Biochemist: How does a nanobody grip a mostly helical surface where glutamates and other polar groups lie among hydrophobic side chains? It has to cover the greasy parts without leaving buried charges unpaired. Our target is the flagellar protein FliJ from Campylobacterota, possibly just one domain of it.

Target: MIKEIHVKQIRIRYIRVLEKFFTRTVSLLKLENFDHELFKKRTLKNYEEMQKAEEIELYSSYMTDVKNFIEKTMQFVNEHSKTFENERAILLKDANLLQKEKKSQSYSKDKHKHKKFNDEY

Starting nanobody: EVQLVESGGGLVQAGESLRLSCAASGSIFKYLPVGWYRQPPGKQREGVAAIGVLNRKKYAESVKGRFAISKANAKNTVYLQMNSLRPEDTAVYYCKVKKGDRSYWGQGTQVTVSS

The predicted pose of the binder on its target:
Amino acid sequence: MIKEIHVKQIRIRYIRVLEKFFTRTVSLLKLENFDHELFKKRTLKNYEEMQKAEEIELYSSYMTDVKNFIEKTMQFVNEHSKTFENERAILLKDANLLQKEKKSQSYSKDKHKHKKFNDEY
Amino acid sequence: EVQLVESGGGLVQAGESLRLSCAASGSIFKYLPVGWYRQPPGKQREGVAAIGVLNRKKYAESVKGRFAISKANAKNTVYLQMNSLRPEDTAVYYCKVKKGDRSYWGQGTQVTVSS
């Protein structure tokens, strides 16, 4: 029981830091005077903050796609790009798809995955 | 700029295990995805496994359930645990990163699995 509570709390925290990175990234992408050097700098700072959370396995298709978005974002930030306009457009399109996917409520599976898995003594 | 060194290859019997290591110069695996590739004798290089910056793992169908990729960012090292080895796993194994528009490869390590 105590282990189940700790695992659930770790999973909830991990989901929250991943979604926080996503939300911050979308906000930066949508800035009216978008500056790709500022975007890269802020994204690296947000990535370091996100990496402080303890990692745990996630199972929902939504959270898998959130992790894919984050990994693509980091790939683009590390690319030697002459212009970031294509990368920005791709990330904004992916973000829109993710927001639609979230409304389908598939991510709730990860928050409840291990709530009841034992009945032994 | 980016240097990758594979190690851990060798000659083993079918059914045995090997653990490959890929060591990097500097702390690059924290920020970049890493892939393991192999080139069997007389064949084209093919993907084996990859690990993303958030530890998302991908495997070729032929190695799923037998191989496990992992990384230790503090050691600047990525591992490929290869279990239940088969003769068809015989190949030179390479690790790879992509930084910007460039790909960086190690020198390769030979894995030979005999019947």
């Amino acid at each position: 029981m105590i282990k189940e509570i700790h695992v659930k709390q770790i999973r909830i925290r991990y989901i929250r830091v991943l979604e926080k990175f996503f939300t911050r990234t979308v906000s930066l992408l949508k800035l009216e005077n978008f500056d790709h050097e500022l975007f890269k700098k802020r994204t690296l700072k947000n990535y370091e903050e996100m990496q402080k959370a303890e990692e745990i396995e996630l199972y929902s298709s939504y959270m898998t796609d959130v992790k894919n978005f984050i990994e693509k974002t980091m790939q683009f930030v590390n690319e030697h790009s002459k212009t970031f306009e294509n990368e920005r457009a791709i990330l904004l399109k992916d973000a829109n798809l993710l927001q639609k996917e979230k409304k389908s409520q598939s991510y709730s599976k990860d928050k409840h995955k291990h709530k009841k898995f034992n009945d032994e003594y | 700029e980016v240097q990758l060194v594979e190690s851990g290859g060798g000659l083993v019997q079918a059914g045995e295990s090997l653990r490959l290591s890929c060591a990097a110069s500097g702390s690059i695996f924290k920020y970049l995805p890493v892939g393991w590739y192999r080139q069997p004798p007389g064949k084209q290089r093919e993907g084996v496994a990859a690990i993303g910056v958030l530890n998302r793992k991908k495997y070729a169908e032929s190695v799923k359930g037998r191989f496990a990729i992992s990384k230790a960012n503090a050691k600047n090292t990525v591992y490929l645990q290869m279990n239940s080895l088969r003769p068809e796993d015989t190949a030179v194994y390479y690790c790879k990163v992509k930084k910007g528009d460039r790909s960086y490869w190690g020198q390769g390590t030979q894995v030979t699995v005999s019947s």

Structural biologist: All the structures and binding effects we discuss are computed, not measured. Numbering runs sequentially along each chain, with no antibody scheme. Mutations are always in the nanobody, and each variant is compared with the template, the best design so far.

Biochemist: Take R56S in CDR2. The arginine hydrogen-bonds to target N68 and rests against target E71.

Structural biologist: It is predicted to strengthen binding greatly and becomes the template. S56 gives up target N68 but hydrogen-bonds to E71 through both backbone and side chain. A small hydroxyl group probably fits beside that glutamate better than a long arginine, despite the lost charge attraction.

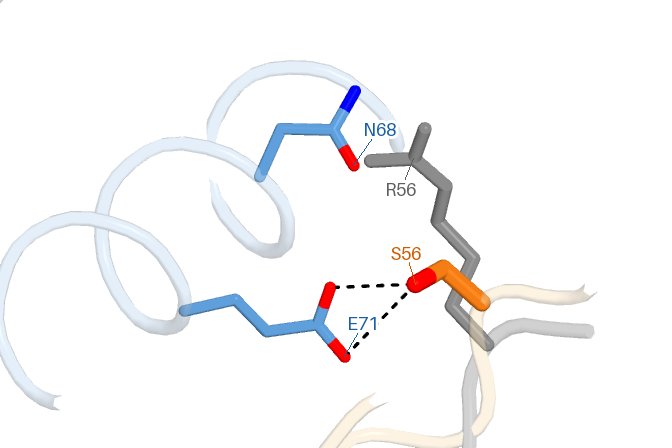
R56S near target N68 and E71, with the old side chain gray, the new one orange and target residues blue. Here and below, any dashes link polar atoms that lie close in one sampled model; the description keeps to bonds found in a majority of the models.

Biochemist: What about N55G? That asparagine hydrogen-bonds to target E55, and its backbone to target E71.

Structural biologist: The variant underperforms badly in silico, with no reliable pose. Glycine removes the amide and may loosen the loop.

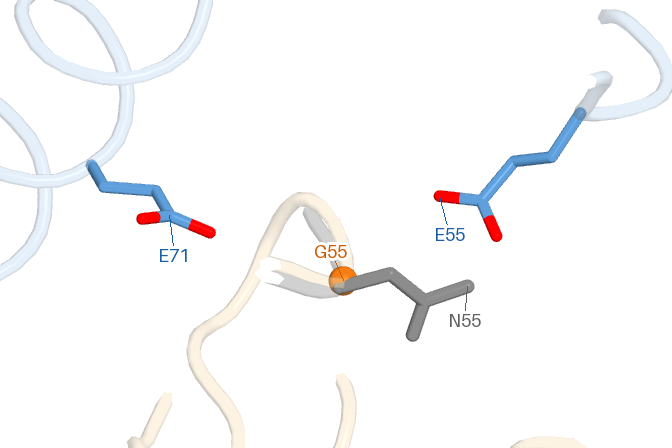
N55G overlaid on the template's pose, with target E55 and E71.

Biochemist: And S56D, replacing the serine bonded to target E71?

Structural biologist: Predicted binding weakens sharply, and the placement is uncertain. Aspartate would plausibly repel the glutamate to which serine can donate a hydrogen bond.

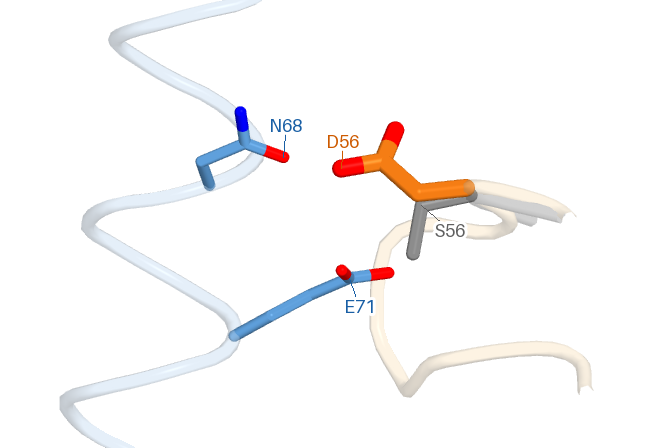
S56D overlaid on the template's pose, with target N68 and E71.

Biochemist: Consider Y31S+L54V+N55E. Y31 in CDR1 lies against target L44, Y47 and E48 and hydrogen-bonds to E48 and N78. L54 nestles among target M50, K67, I70 and E71, while N55 bonds to target E55 and E71.

Structural biologist: Together they are predicted to weaken binding. The nanobody docks differently, with V54 against target D65, D94, L97 and L98, while its S31 and E55 only graze the surface. No single mutation can be blamed.

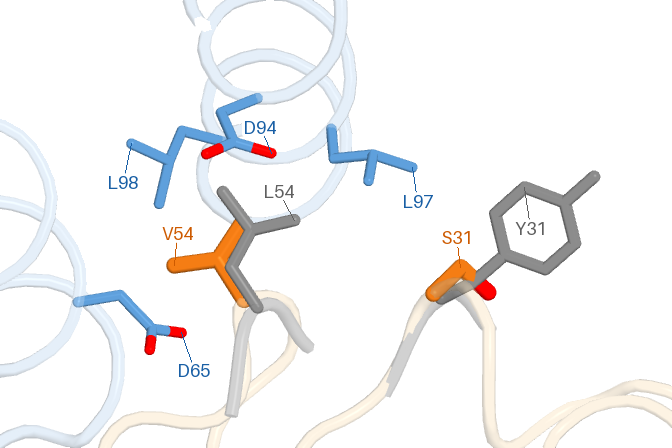
L54V and Y31S, with the old binder overlaid on the variant's pose near target D65, D94, L97 and L98.

Biochemist: What does L54F do in the leucine's niche between target M50, K67, I70 and E71?

Structural biologist: It underperforms by a wide margin in silico and has no dependable pose. A rigid ring may not fit where leucine does.

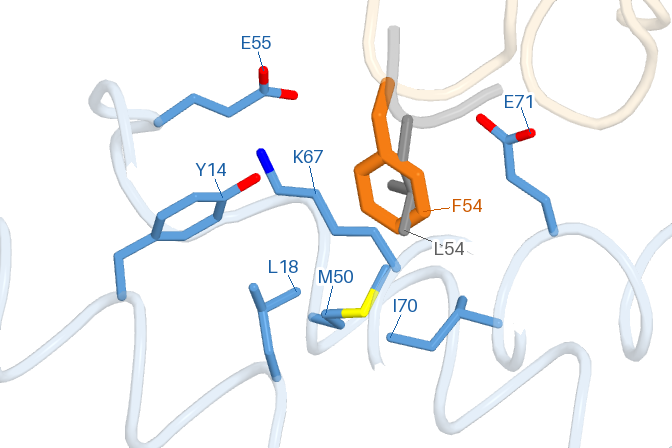
L54F with target M50, K67, I70 and E71.

Biochemist: How about G52N+L54W+D101N? Besides that leucine, it changes G52, which brushes target E71, and D101 in CDR3, which brushes target H80.

Structural biologist: A large loss of binding is predicted, with no settled placement. Tryptophan is a suspect, given the phenylalanine result, but its effect is not isolated.

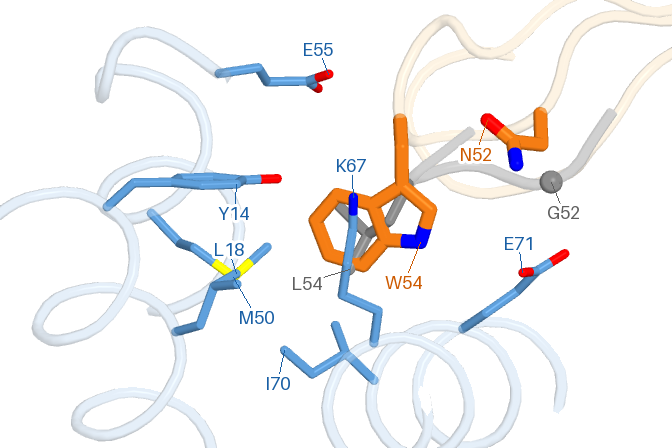
L54W and G52N with target M50, K67, I70 and E71.

Biochemist: Does S56H suit the spot where serine bonds to target E71?

Structural biologist: In silico it underperforms heavily, and no trustworthy pose emerges. Histidine can donate a hydrogen bond too, so size may be the problem. Serine beats arginine, aspartate and histidine, suggesting a need for something small and neutral.

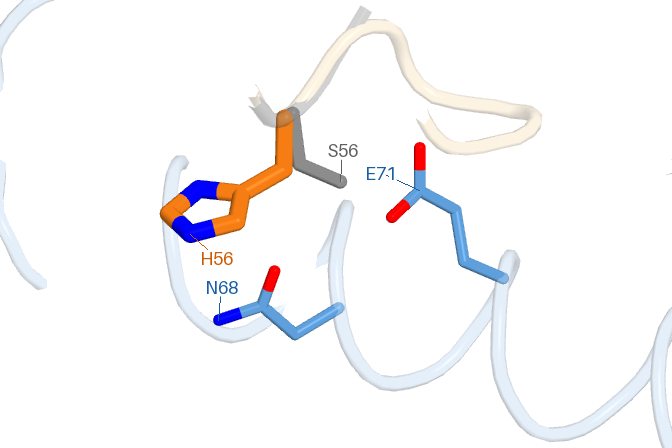
S56H overlaid on the template's pose, with target N68 and E71.

Biochemist: And L54M? Besides packing in its niche, the leucine makes backbone hydrogen bonds to target K67 and E71.

Structural biologist: Predicted binding is essentially unchanged, so the template stays. M54 packs against the same residues, presumably because its flexible chain adapts. Its bond to target K67 goes, as do those from nanobody N55 and S56 to target E71. The contacts don't explain why that costs so little.

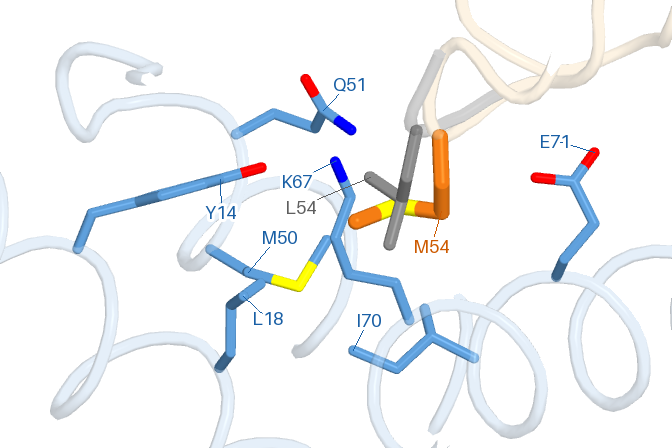
L54M with target M50, K67, I70 and E71.

Biochemist: Take G52L+V53P+L54F. G52 skims target E71 and L54 fills its niche. Between them, V53 leans on target Y47 and E71, with a backbone bond to E71.

Structural biologist: This is predicted to weaken binding severely, leaving the pose unresolved. Proline lacks a backbone NH, but L54F already does comparable damage alone, so we learn little about the other mutations.

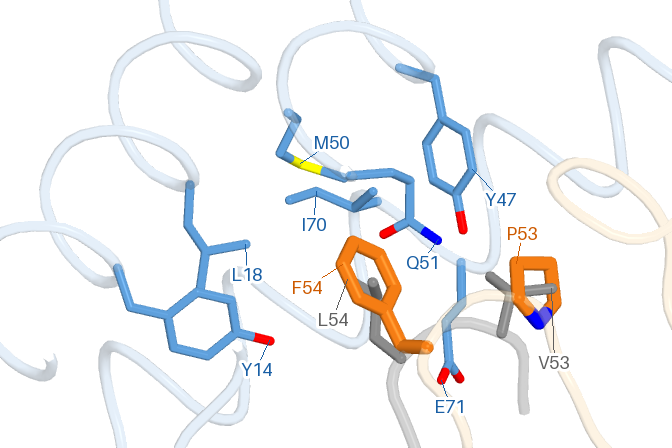
L54F and V53P with target Y47, M50, I70 and E71.

Biochemist: What of V53H+L54W+D101H? It replaces the valine on target Y47, the leucine on target M50 and I70, and the aspartate near target H80.

Structural biologist: The variant falls far below the template in silico, without a convincing pose. Adjacent rings may crowd CDR2, though the mutations cannot be separated.

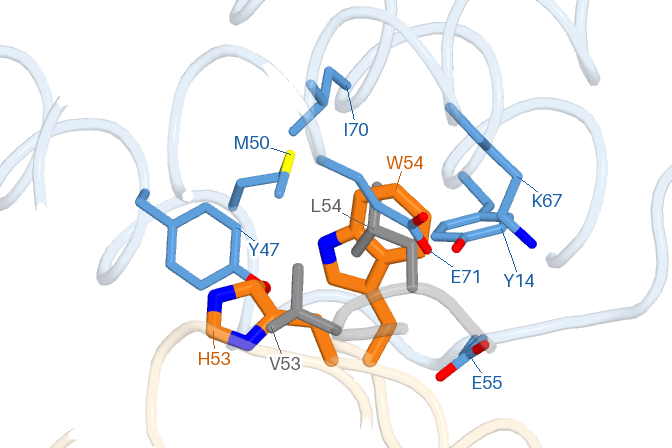
L54W and V53H with target Y47, M50, I70 and E71.

Biochemist: And Y31N alone, changing the tyrosine that covers target L44, Y47 and E48?

Structural biologist: It is predicted to weaken binding. N31 only grazes target Y47, Q51 and N78, although nanobody K30 gains a backbone bond to target Q51. Asparagine probably cannot replace the ring's broad packing or the hydroxyl's reach to target E48.

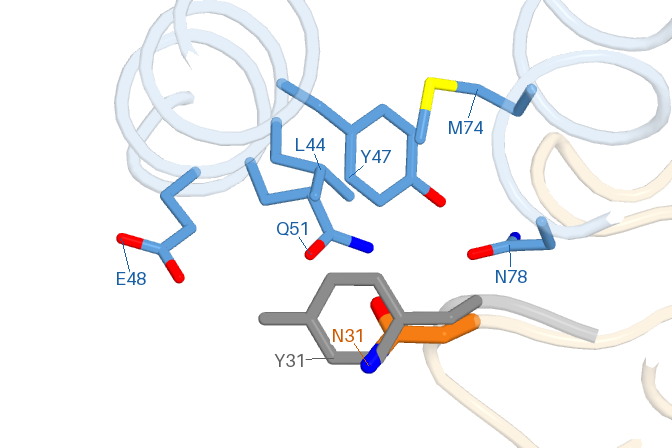
Y31N with target L44, Y47, E48, Q51 and N78.

Biochemist: L54I keeps the leucine's size. How does it fare among target M50, K67, I70 and E71?

Structural biologist: It underperforms in silico. I54 loses the packing on target M50 and the bond to target K67, and nanobody G100 loses its backbone bond to target N78. Nanobody V53 and S56 gain contacts with target Y47 and E71, respectively, without compensating. Branching next to the backbone may shorten the reach that leucine and methionine share.

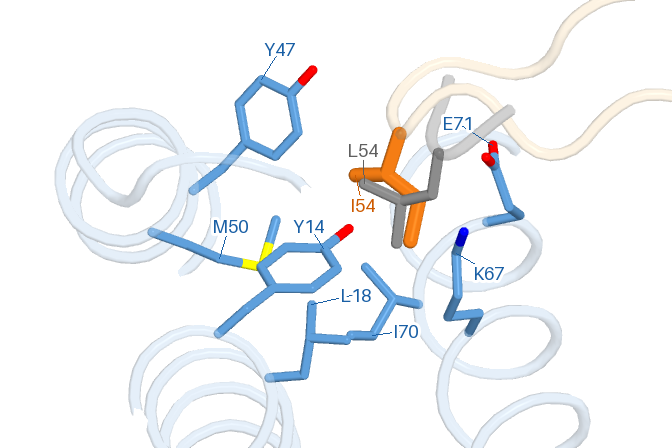
L54I with target M50, K67, I70 and E71.

Biochemist: What about D101A, where the aspartate just brushes target H80?

Structural biologist: The prediction shows no real change, and the template stands. A101 has no lasting target contact, so the aspartate apparently contributes little here.

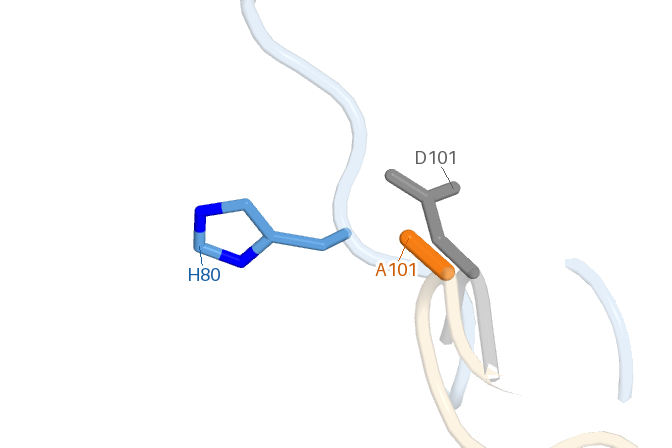
D101A with target H80.

Biochemist: And L54H, in the leucine's place against target M50 and I70?

Structural biologist: Binding is predicted to weaken greatly, with no reliable placement. A polar ring likely suits this partly hydrophobic niche in neither shape nor chemistry.

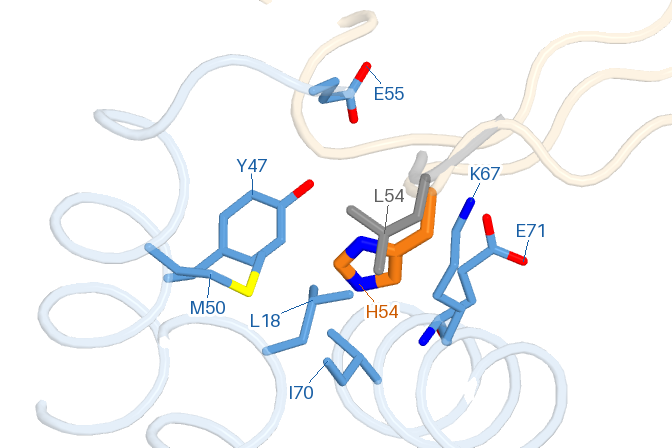
L54H overlaid on the template's pose, with target M50, K67, I70 and E71.

Biochemist: Consider P33R in CDR1. The proline has no persistent contact with the target.

Structural biologist: It outperforms strongly in silico and becomes the template, keeping S56. Yet R33 only lightly touches target Q75 and E79, and nanobody L54 loses its bond to target K67. Attraction to the glutamate or a freer backbone may help, but the contacts don't account for so large a gain.

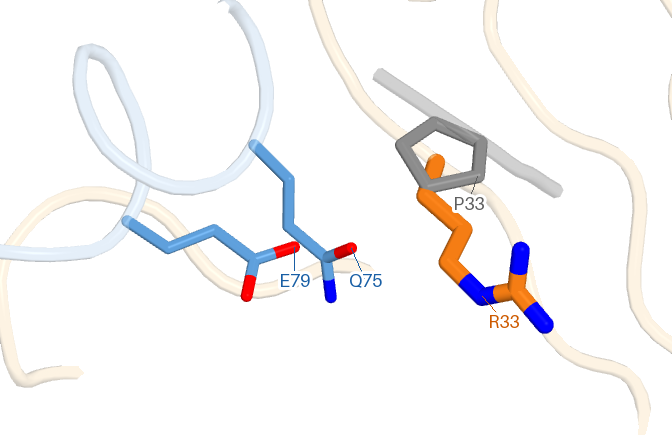
P33R with target Q75 and E79.

Biochemist: How about F29L+V53P+S56R? F29 makes no steady contact, V53 now rests on target Y47, E71 and M74, and S56 bonds to target E71.

Structural biologist: Predicted binding weakens drastically, and the nanobody relocates. P53 meets target E101, R56 forms a salt bridge with target D65, and L29 stays out of contact. Undoing the helpful serine probably contributes, though proline may too.

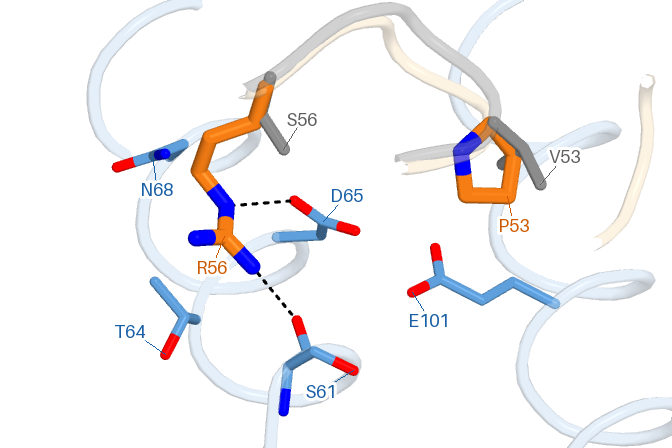
S56R and V53P, with the old binder overlaid on the variant's pose near target S61, T64, D65 and E101.

Biochemist: And Y31H+G52Y+D101L? Y31 lies on target Y47 and E48, G52 skims target E71, and D101 now hydrogen-bonds to target S81.

Structural biologist: This variant underperforms greatly in silico and adopts another pose. H31 touches target K100, Y52 lies on target S61 and T64, and L101 grazes target S106 and K109. Losing Y31 may matter, as with Y31N, but all three mutations could contribute.

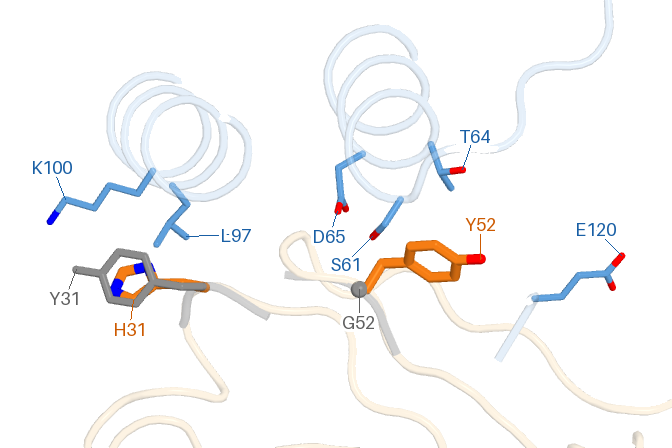
Y31H and G52Y, with the old binder overlaid on the variant's pose near target S61, T64 and K100.

Biochemist: What does G52K+G100A+D101G do? G52 is close to target E71, G100 bonds backbone to backbone with target N78, and D101 bonds to target S81.

Structural biologist: The combination is predicted to strengthen binding and becomes the template. K52 packs against target E71, A100 keeps the bond to target N78, and G101 pairs with the backbone of target E79. Nanobody R33 gains a salt bridge to target E79, and L54 recovers its bond to target K67, while V53 loses its bond to target E71. Adding positive charge and removing negative charge plausibly suits these glutamates, but no mutation can take individual credit.

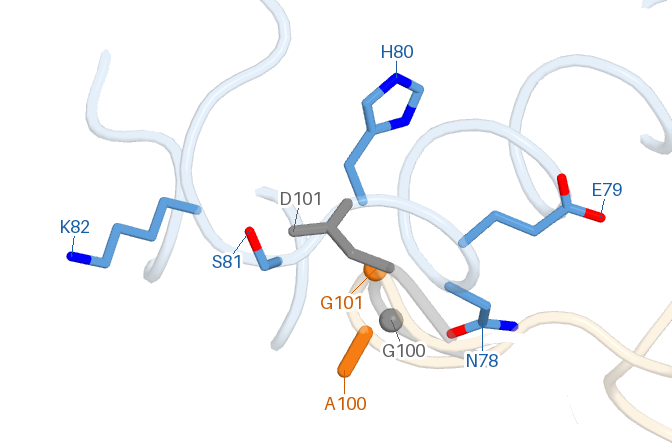
D101G and G100A with target N78, E79, H80 and S81.

Biochemist: Which design is best overall?

Structural biologist: That one, carrying P33R+G52K+R56S+G100A+D101G. It far outperforms the start in silico, with a confidently predicted interface.

Final nanobody: EVQLVESGGGLVQAGESLRLSCAASGSIFKYLRVGWYRQPPGKQREGVAAIKVLNSKKYAESVKGRFAISKANAKNTVYLQMNSLRPEDTAVYYCKVKKAGRSYWGQGTQVTVSS

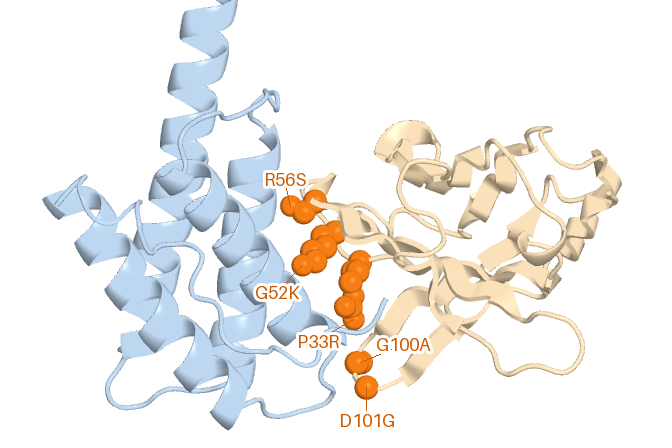
The final complex, with the target pale blue, the nanobody pale orange and side chains that differ from the start as orange spheres.

Biochemist: So what does this target want from a binder?

Structural biologist: In CDR2, the predictions favor a loop fitted closely around target E71. That means small, neutral serine at 56, asparagine at 55 bonding to target E55, and leucine or methionine at 54 reaching target M50 and I70. V53 covers target Y47 and M74, though it is never changed alone.

In CDR1, they favor tyrosine at 31 across target L44, Y47 and E48, and arginine at 33 near target E79. Lysine at 52 with small residues at 100 and 101 is supported only as a set, with CDR3 bonding to the backbone of target N78 and E79. Nanobody K30 pairs with target E48, and Y37, A50 and K58 pack on target Y121, but no variant tests them.

The predictions argue against rings or isoleucine at 54, glycine at 55, bulk or negative charge at 56, and trading the tyrosine at 31 for a small polar side chain.